Q: The target is the bacterial Holliday junction resolvase RecU: MVQDVRGKQLEKQIDHLIKWIDSIGYHGHKNHPKRLNDGKYIEGEPFDFEIFTPSYKCCFDTKECKSNRWSLENAKPHQVDYLKKCKNCGLDAFFLVYFFNYKRLVKFDVDLIIECLSNDVSSLGVDDGKEWKEIYDIKNKGKY

The starting binder is a nanobody, numbered sequentially along its chain: EVQLVESGGGLVQAGGSLRLSCVASGITSSRGYMAWYRQPPGNERDWVATISRKKTTYADSVKGRFTVSRDNAKNTLYLQMNSLEPEDTATYYCWDAKYTIWGQGTLVTVSS

Predicted structure:
């Protein structure tokens, strides 16, 4: 059973999950942001993650939110483009956002994000997304 | 069949200006979420500017020098580029989020 996420540990919790998926013979992968020549990350570049199992295939970017609503300024065009292409290939593609104030991990589908951005929606709350239920089946089958 | 076609690129001296156009053709309006990207020689595509129905945003490197605008009647997205610098040399692409399509690009070369 995955322990409760405490925000600053979201990426570490996802890292552990990715490594576990890989250790049980499936595809768990973390893509790292590109670095500038001086060794610094390109600012604002997120890590993206992939999980491919026989029953579930997804790609997602992780975000954290310290307010009650997640600002869509954080959904950058290149991230949206990546996720939409994954969605076009049949993958579940989303932003995975941890809301500190609610201690909740919320999945926002890329198509929802595109529609919101097109309509000048500035932010989303916990009730605008979905629970990441698909991961529970994987954890149960693999006895995580 | 939605297509995006960029034009207006060319050779310009540093300090100069260019106006790029991106014409959308096909069934759907270009009133949604669209963006300009650029690909400098030997590098990956970088985000330049975004436009939605009421809002525009810019990369820090172009803020104050570039302006994105849209003429919905002509289904055309524009990028006005002022005070061009050699580092602005790139192939410029427009992108539409809804259809996940790119134009073929237009080359901008800024000489010193």
């Amino acid at each position: 059973m995955v322990q409760d996420v405490r925000g600053k540990q979201l990426e570490k919790q996802i890292d552990h999950l990715i490594k576990w998926i890989d250790s049980i013979g499936y595809h768990g992968h973390k893509n790292h942001p590109k670095r500038l020549n001086d060794g610094k990350y390109i600012e604002g570049e997120p890590f993206d993650f992939e999980i491919f199992t026989p029953s579930y295939k997804c790609c997602f970017d992780t975000k954290e939110c310290k307010s009650n609503r997640w600002s869509l300024e954080n959904a950058k065009p290149h991230q949206v483009d990546y996720l939409k292409k994954c969605k076009n290939c049949g993958l579940d593609a989303f932003f995975l956002v941890y809301f500190f104030n609610y201690k909740r991990l919320v999945k926002f589908d890329v198509d929802l994000i595109i529609e919101c951005l097109s309509n000048d929606v500035s932010s989303l709350g916990v009730d605008d997304g979905k629970e990441w239920k698909e991961i529970y089946d994987i954890k149960n089958k693999g006895k995580y | 069949e939605v297509q995006l076609v960029e034009s207006g690129g060319g050779l310009v001296q540093a300090g100069g200006s260019l106006r790029l156009s991106c014409v959308a053709s096909g069934i759907t309006s270009s009133r949604g979420y669209m963006a300009w990207y650029r690909q400098p020689p030997g590098n990956e595509r970088d985000w330049v500017a975004t436009i939605s129905r009421k809002k525009t945003t810019y990369a820090d490197s172009v803020k104050g020098r570039f302006t994105v605008s849209r003429d919905n009647a002509k289904n055309t997205l524009y990028l006005q580029m002022n005070s061009l610098e050699p580092e602005d040399t790139a192939t410029y692409y427009c992108w539409d989020a809804k259809y996940t399509i790119w134009g073929q690009g237009t080359l901008v070369t800024v000489s010193s």

A: All structures and binding effects discussed here are computed predictions, not laboratory measurements.

Q: What is the expected binding outcome of Y33F+R53D+K98Y in the nanobody?

A: Greatly diminished binding is expected, so the starting design remains the parent. In CDR1, Y33 rests against target L117 and S118, while R53 in CDR2 hydrogen-bonds to target N119 and the S118 backbone. K98 in CDR3 only grazes the target. The mutant has no reliable pose. Aspartate cannot donate arginine's hydrogen bonds and may be repelled by target D120, but any of the three substitutions could be responsible.

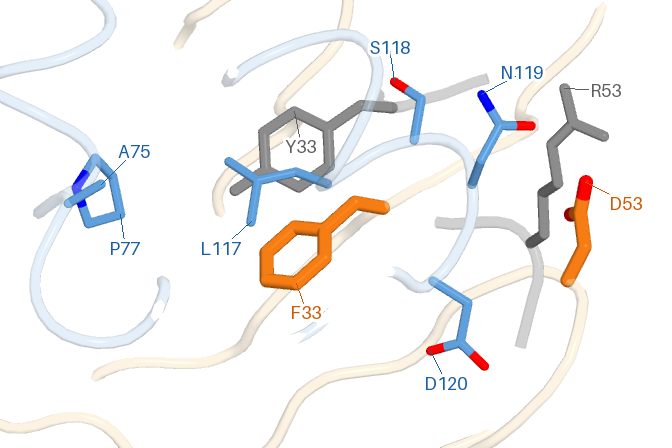
Y33F and R53D near target L117, S118, N119 and D120, with old side chains gray, new ones orange and target residues blue. Only one of the repeated predictions is pictured each time, with dashes for its possible hydrogen bonds; the discussion ignores those that don't recur across predictions.

Q: Does K55Y+T57K+T100G improve, impair or maintain predicted binding?

A: It is predicted to improve binding, and this mutant becomes the parent. CDR2 position 55 trades a salt bridge with target E73 for tyrosine packing against target D120, and the new K57 brushes E73. In CDR3, glycine gives up threonine's packing against target K84 and its hydrogen bond to N88. The pose shifts, and binder R53 loses a hydrogen bond to the target S118 backbone. The new seating may outweigh those losses, though no single substitution can take the credit.

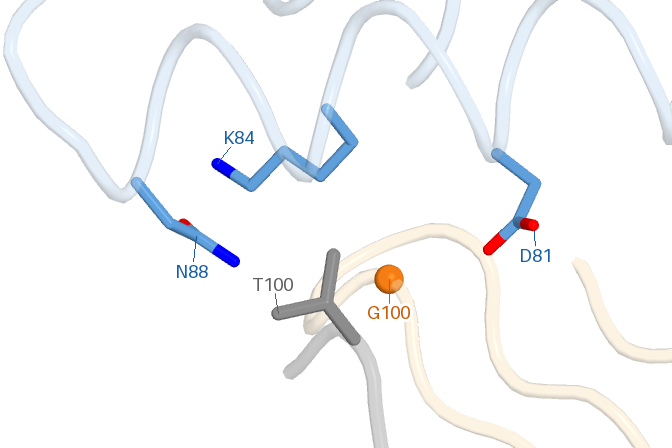
T100G beside target D81, K84 and N88.

Q: After R31Y+G100E, does binding go down?

A: Yes, it is predicted to fall sharply, and the parent stays. Binder R31 only skims target S118, and G100 lies lightly against target D81 and K84. No dependable pose emerges for the mutant. Glutamate may crowd that helix and repel D81, although the tyrosine's effect cannot be separated out.

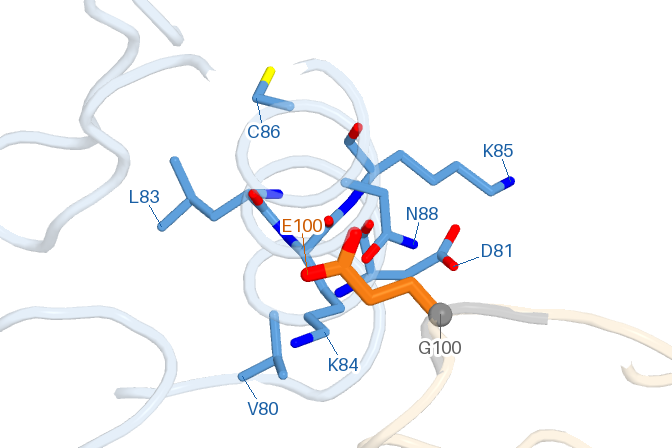
G100E laid onto the parent's pose, near target D81, K84, K85 and N88.

Q: Should S52E+K54Y+I101R be carried forward?

A: No; it seems to undermine predicted binding severely. The parent's CDR2 holds target D120 with hydrogen bonds from the S52 side chain and the K54 backbone, while I101 in CDR3 scarcely reaches target D81. The mutant cannot be placed with confidence. One plausible cause is that glutamate replaces a small hydrogen-bond donor with a negative charge facing D120.

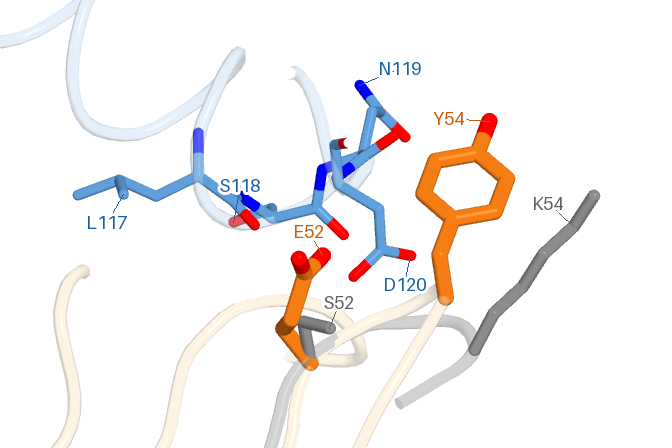
S52E and K54Y laid onto the parent's pose, near target S118, N119 and D120.

Q: For W95F, which way does binding move?

A: Steeply downward in the prediction, so tryptophan stays. In CDR3, W95 lies against target P77, V80 and D81 and hydrogen-bonds to D81. Phenylalanine yields no trustworthy pose. It is aromatic but smaller and lacks the indole NH, suggesting that this helical patch needs the broad ring, its hydrogen bond or both.

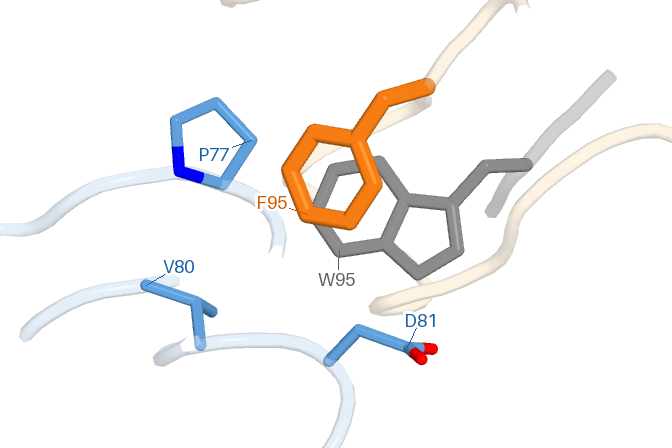
W95F beside target P77, V80 and D81.

Q: With G32N+W95Y, would the binder hold the target more firmly?

A: No, it is expected to hold far less firmly, and the parent is kept. Binder G32 makes only glancing contact with target S118, whereas W95 packs and bonds at target D81. The mutant has no convincing pose. Tyrosine can donate a hydrogen bond, but perhaps from an unsuitable position; the asparagine may also contribute.

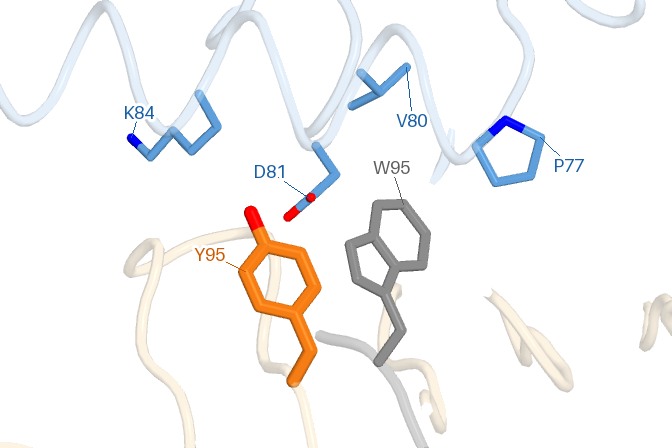
W95Y near target P77, V80, D81 and K84.

Q: What is the expected outcome of R31S?

A: Binding is expected to be about unchanged, so the parent keeps R31. This CDR1 arginine just grazes target S118, and serine makes no lasting contact. That marginal touch appears to be worth little.

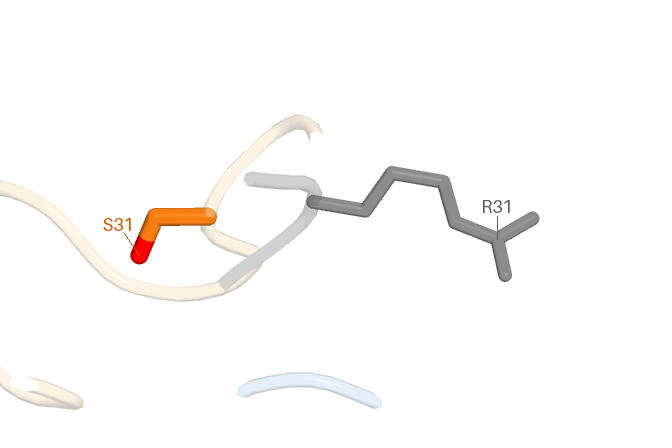
R31S, with no target residue close enough to be drawn.

Q: Is R31L expected to improve, impair or maintain binding?

A: It is expected to improve binding, making this mutant the parent. Like serine, leucine gives up the faint touch on target S118 and forms no steady contact of its own, so the contacts do not explain the gain.

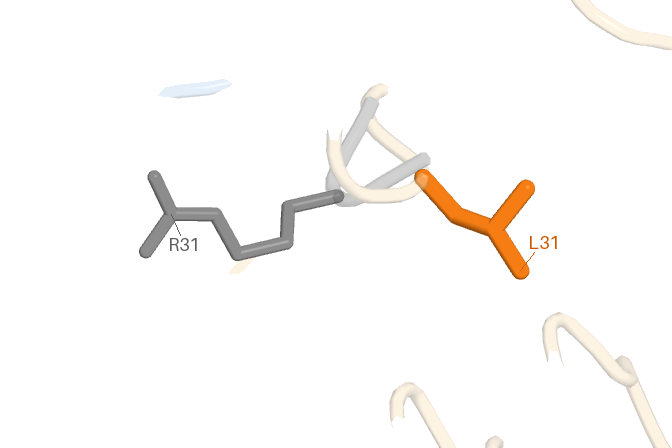
R31L, with no target residue near enough to be shown.

Q: Does binding drop after Y55K+G100T?

A: Yes, predicted binding drops a long way, and neither reversion is kept. Binder position 55 stops packing against target D120 and merely brushes S122. T100 packs against target K84, where glycine only skims the helix, but the backbones of binder K98 and Y99 lose their hydrogen bonds to target K84 and N88. Binder Y33 also loses its packing against target S118. One added local contact seems a poor exchange for losses across all three CDRs.

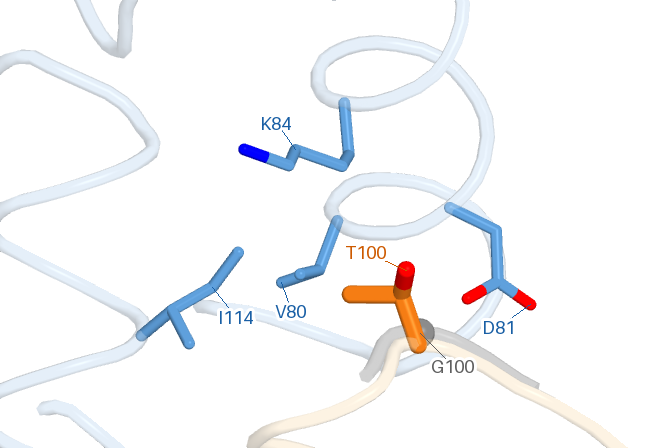
G100T near target V80, D81, K84 and I114, with the parent laid onto the new pose.

Q: Should R53T+A97E+G100Y go into the parent?

A: No; it is predicted to weaken binding greatly. In the parent, R53 packs and hydrogen-bonds at target S118 and N119, A97 sits against target I114, and G100 skims the helix around target K84. No reliable pose remains. Threonine may lack arginine's reach, glutamate puts charge against a hydrophobic side chain, and tyrosine may crowd the helix, but their shares are unknown.

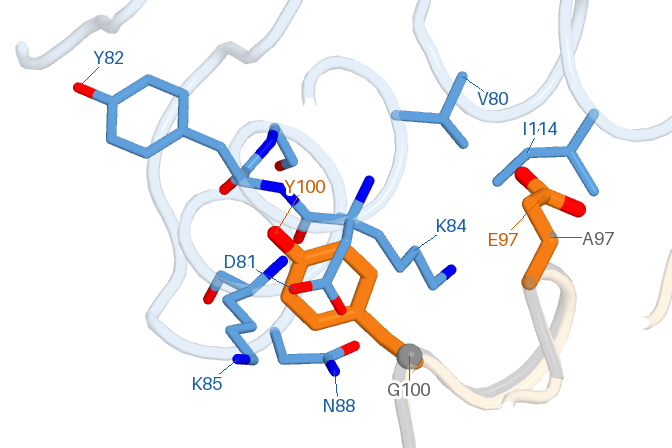
G100Y and A97E laid onto the parent's pose, near target D81, K84, N88 and I114.

Q: In which direction does A97T move binding, if any?

A: Downward: modelled binding deteriorates badly, so alanine stays. Threonine keeps the contact with target I114 and adds a hydrogen bond to target D81, but the pose shifts. Binder framework residues Y37 and W47 gain contacts with target D81 and P77 respectively. Meanwhile, binder Y33 and S52 stop packing against target S118, and Y33 loses its backbone hydrogen bond there. The branched side chain seems to draw the binder toward one patch at the other's expense.

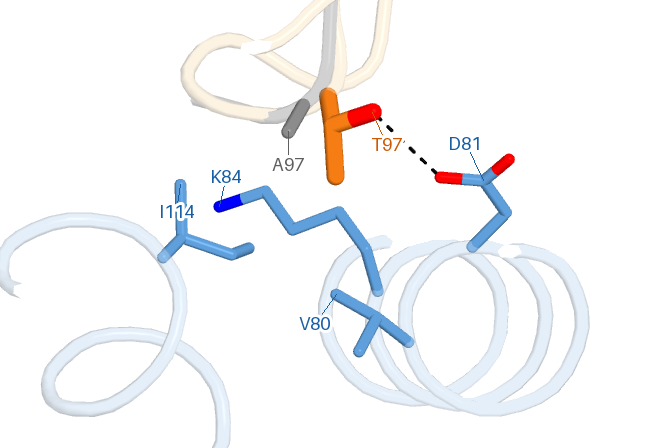
A97T among target V80, D81, K84 and I114.

Q: Would T56A+K98R give a firmer hold?

A: Yes, the predicted hold is firmer, and this mutant becomes the parent. Binder R98 keeps the backbone hydrogen bond to target K84 and adds a salt bridge to target E115. Position 56 in CDR2 has no steady contact before or after. The salt bridge is the visible gain, but an indirect benefit from alanine is also possible.

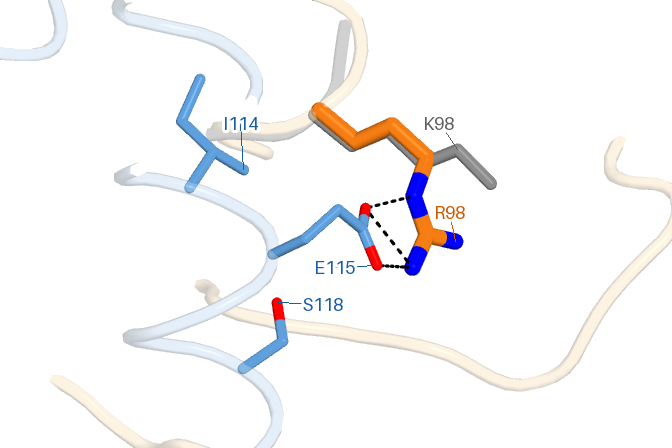
K98R near target I114, E115 and S118.

Q: What outcome is expected from S52D+R53K+G100D?

A: Much diminished binding is predicted, leaving the parent unchanged. Binder position 52 loses its hydrogen bond to target D120 and packs against L117 instead of S118. K53 lacks arginine's hydrogen bond to target N119, and its backbone pairing also moves from S118 to L117. D100 gains packing against target K84 and N88 and a hydrogen bond to N88. The shifted pose brings other new contacts, but separates binder Y55 from target D120 and binder W95 from target V80. Repulsion between the new D52 and target D120 may drive this slippage.

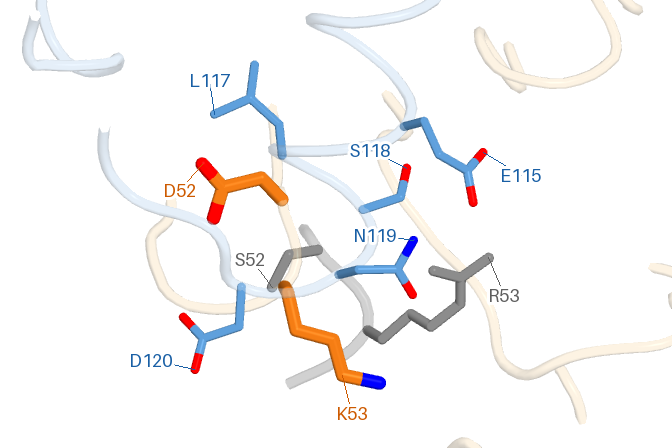
R53K and S52D near target L117, S118, N119 and D120.

Q: Is Y33L predicted to improve, impair or maintain binding?

A: It is predicted to impair binding, so tyrosine is retained. Binder Y33 lies against target L117 and S118, with its backbone hydrogen-bonded to S118. Leucine instead meets target E115, C116 and N119 in a different pose. Hydrophobicity alone seems insufficient here; the flat ring may help set the binder's orientation.

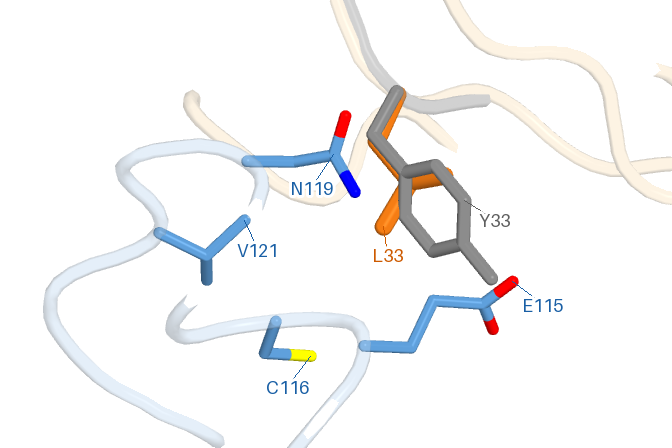
Y33L near target E115, C116 and N119, with the parent laid onto the new pose.

Q: After G32K+Y33R, does binding fall?

A: Yes, it is computed to fall steeply, and the parent stands. Binder G32 and Y33 both sit by target S118, and their replacements give no credible pose. Two long, charged side chains may fit poorly where a glycine and a ring meet this helix end, particularly beside hydrophobic target L117.

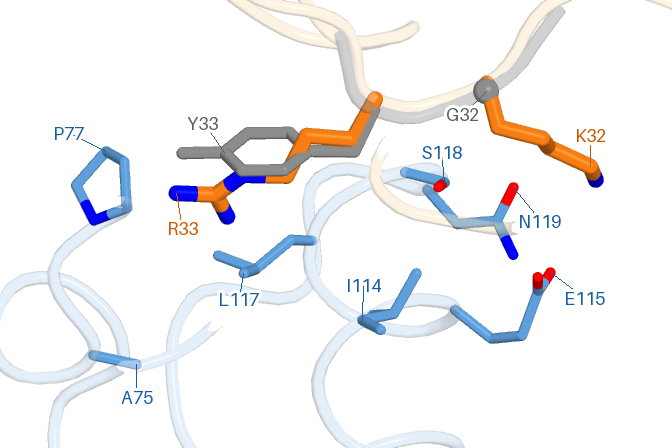
Y33R and G32K laid onto the parent's pose, near target I114, E115, L117 and S118.

Q: Is G32L+W95K worth carrying forward?

A: No; it seems to undermine modelled binding heavily, with no reliable pose. Lysine could in principle pair with target D81, but its narrow, flexible chain probably cannot replace the ring against target P77 and V80. Leucine also adds bulk where binder G32 grazes target S118, so the blame may be shared.

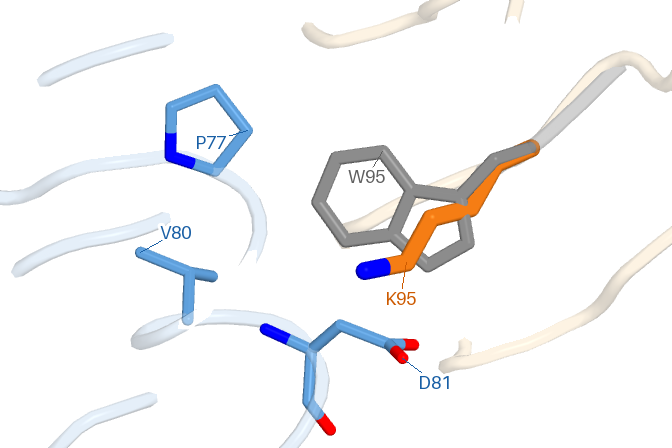
W95K laid onto the parent's pose, beside target P77, V80 and D81.

Q: For Y55R, what is the direction of any change?

A: Essentially no change is predicted, and the parent keeps Y55. Arginine packs against target D120 as tyrosine does, without forming a salt bridge. Both carry a flat group, so packing may matter more here than positive charge.

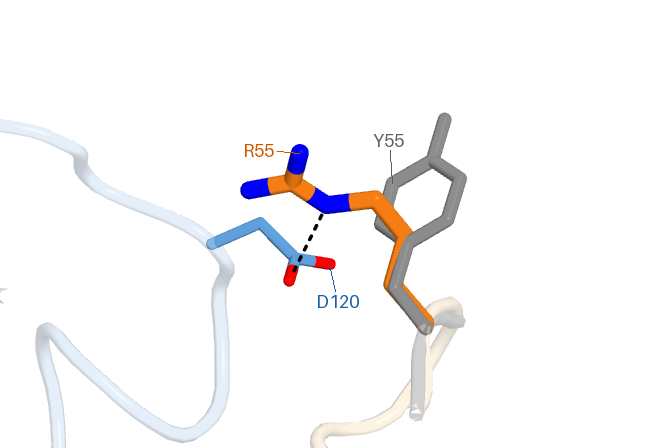
Y55R beside target D120.

Q: With R98K+G100S, would the binder hold on more firmly?

A: Yes, more firmly by prediction, and this mutant becomes the parent. Where glycine hardly meets the helix, binder S100 packs against target K84 and hydrogen-bonds to the side chain and backbone of target D81. It also bonds to target K85 through both its hydroxyl and its backbone. Binder K98 keeps the backbone bond to target K84 but gives up the salt bridge with E115, and framework W102 no longer packs against target D81. Serine's network plausibly outweighs those losses, though the two substitutions are not separated.

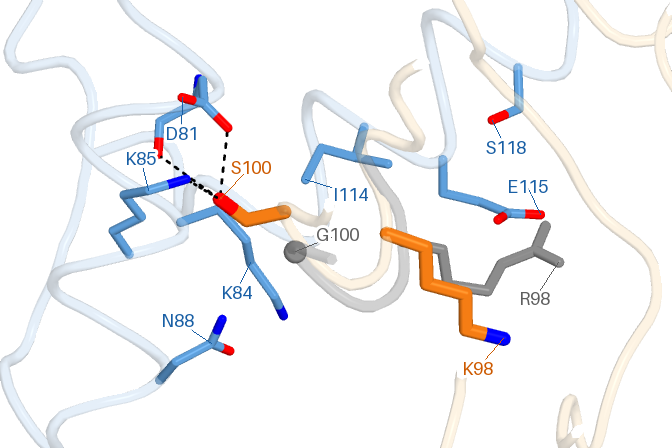
G100S and R98K near target D81, K84, K85, N88 and E115.

Q: Which design is best overall?

A: This last parent, which carries R31L+K55Y+T56A+T57K+T100S relative to the start. It is predicted to bind far better than the starting nanobody, with a confidently modelled interface: EVQLVESGGGLVQAGGSLRLSCVASGITSSLGYMAWYRQPPGNERDWVATISRKYAKYADSVKGRFTVSRDNAKNTLYLQMNSLEPEDTATYYCWDAKYSIWGQGTLVTVSS

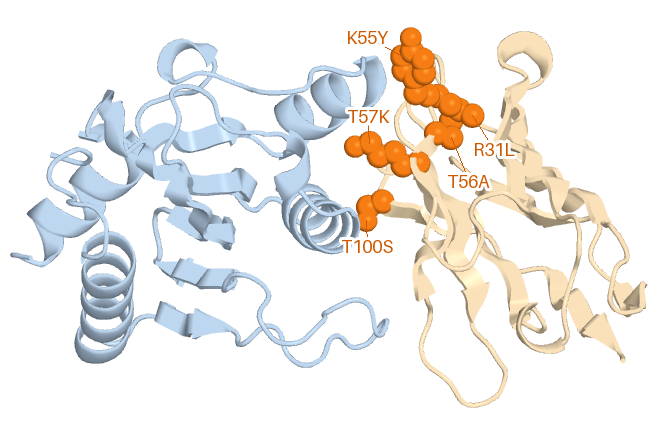
The whole final complex, with the target pale blue, the binder pale orange and side chains that differ from the start as orange spheres.

Q: What does this target want from a binder?

A: The predictions favor holding two patches at once. On the target helix from P77 to N88, they favor tryptophan at binder position 95 for broad packing and a hydrogen bond to target D81. They also favor a small residue at binder position 100, with serine in the best design, and the backbones of binder K98 and Y99 within bonding reach of target K84 and N88.

Along target I114 to D120, they favor the binder's small A97 against I114, its aromatic Y33 against L117 and S118, and its compact donor S52 facing D120. Binder R53 supplies the length and charge to bond with target N119 and E115 while its backbone pairs with S118. Tyrosine or arginine serves at binder position 55, and leucine helps at 31 for reasons the contacts do not reveal.

The predictions argue against replacing binder W95, putting leucine at 33 or enlarging A97 to threonine. Acidic residues at binder positions 52 and 53, side chains at 32, and bulky or acidic ones at 100 also look risky, although that evidence comes only from combined substitutions. Above all, they disfavor extra contacts that cost the binder its packing around target S118.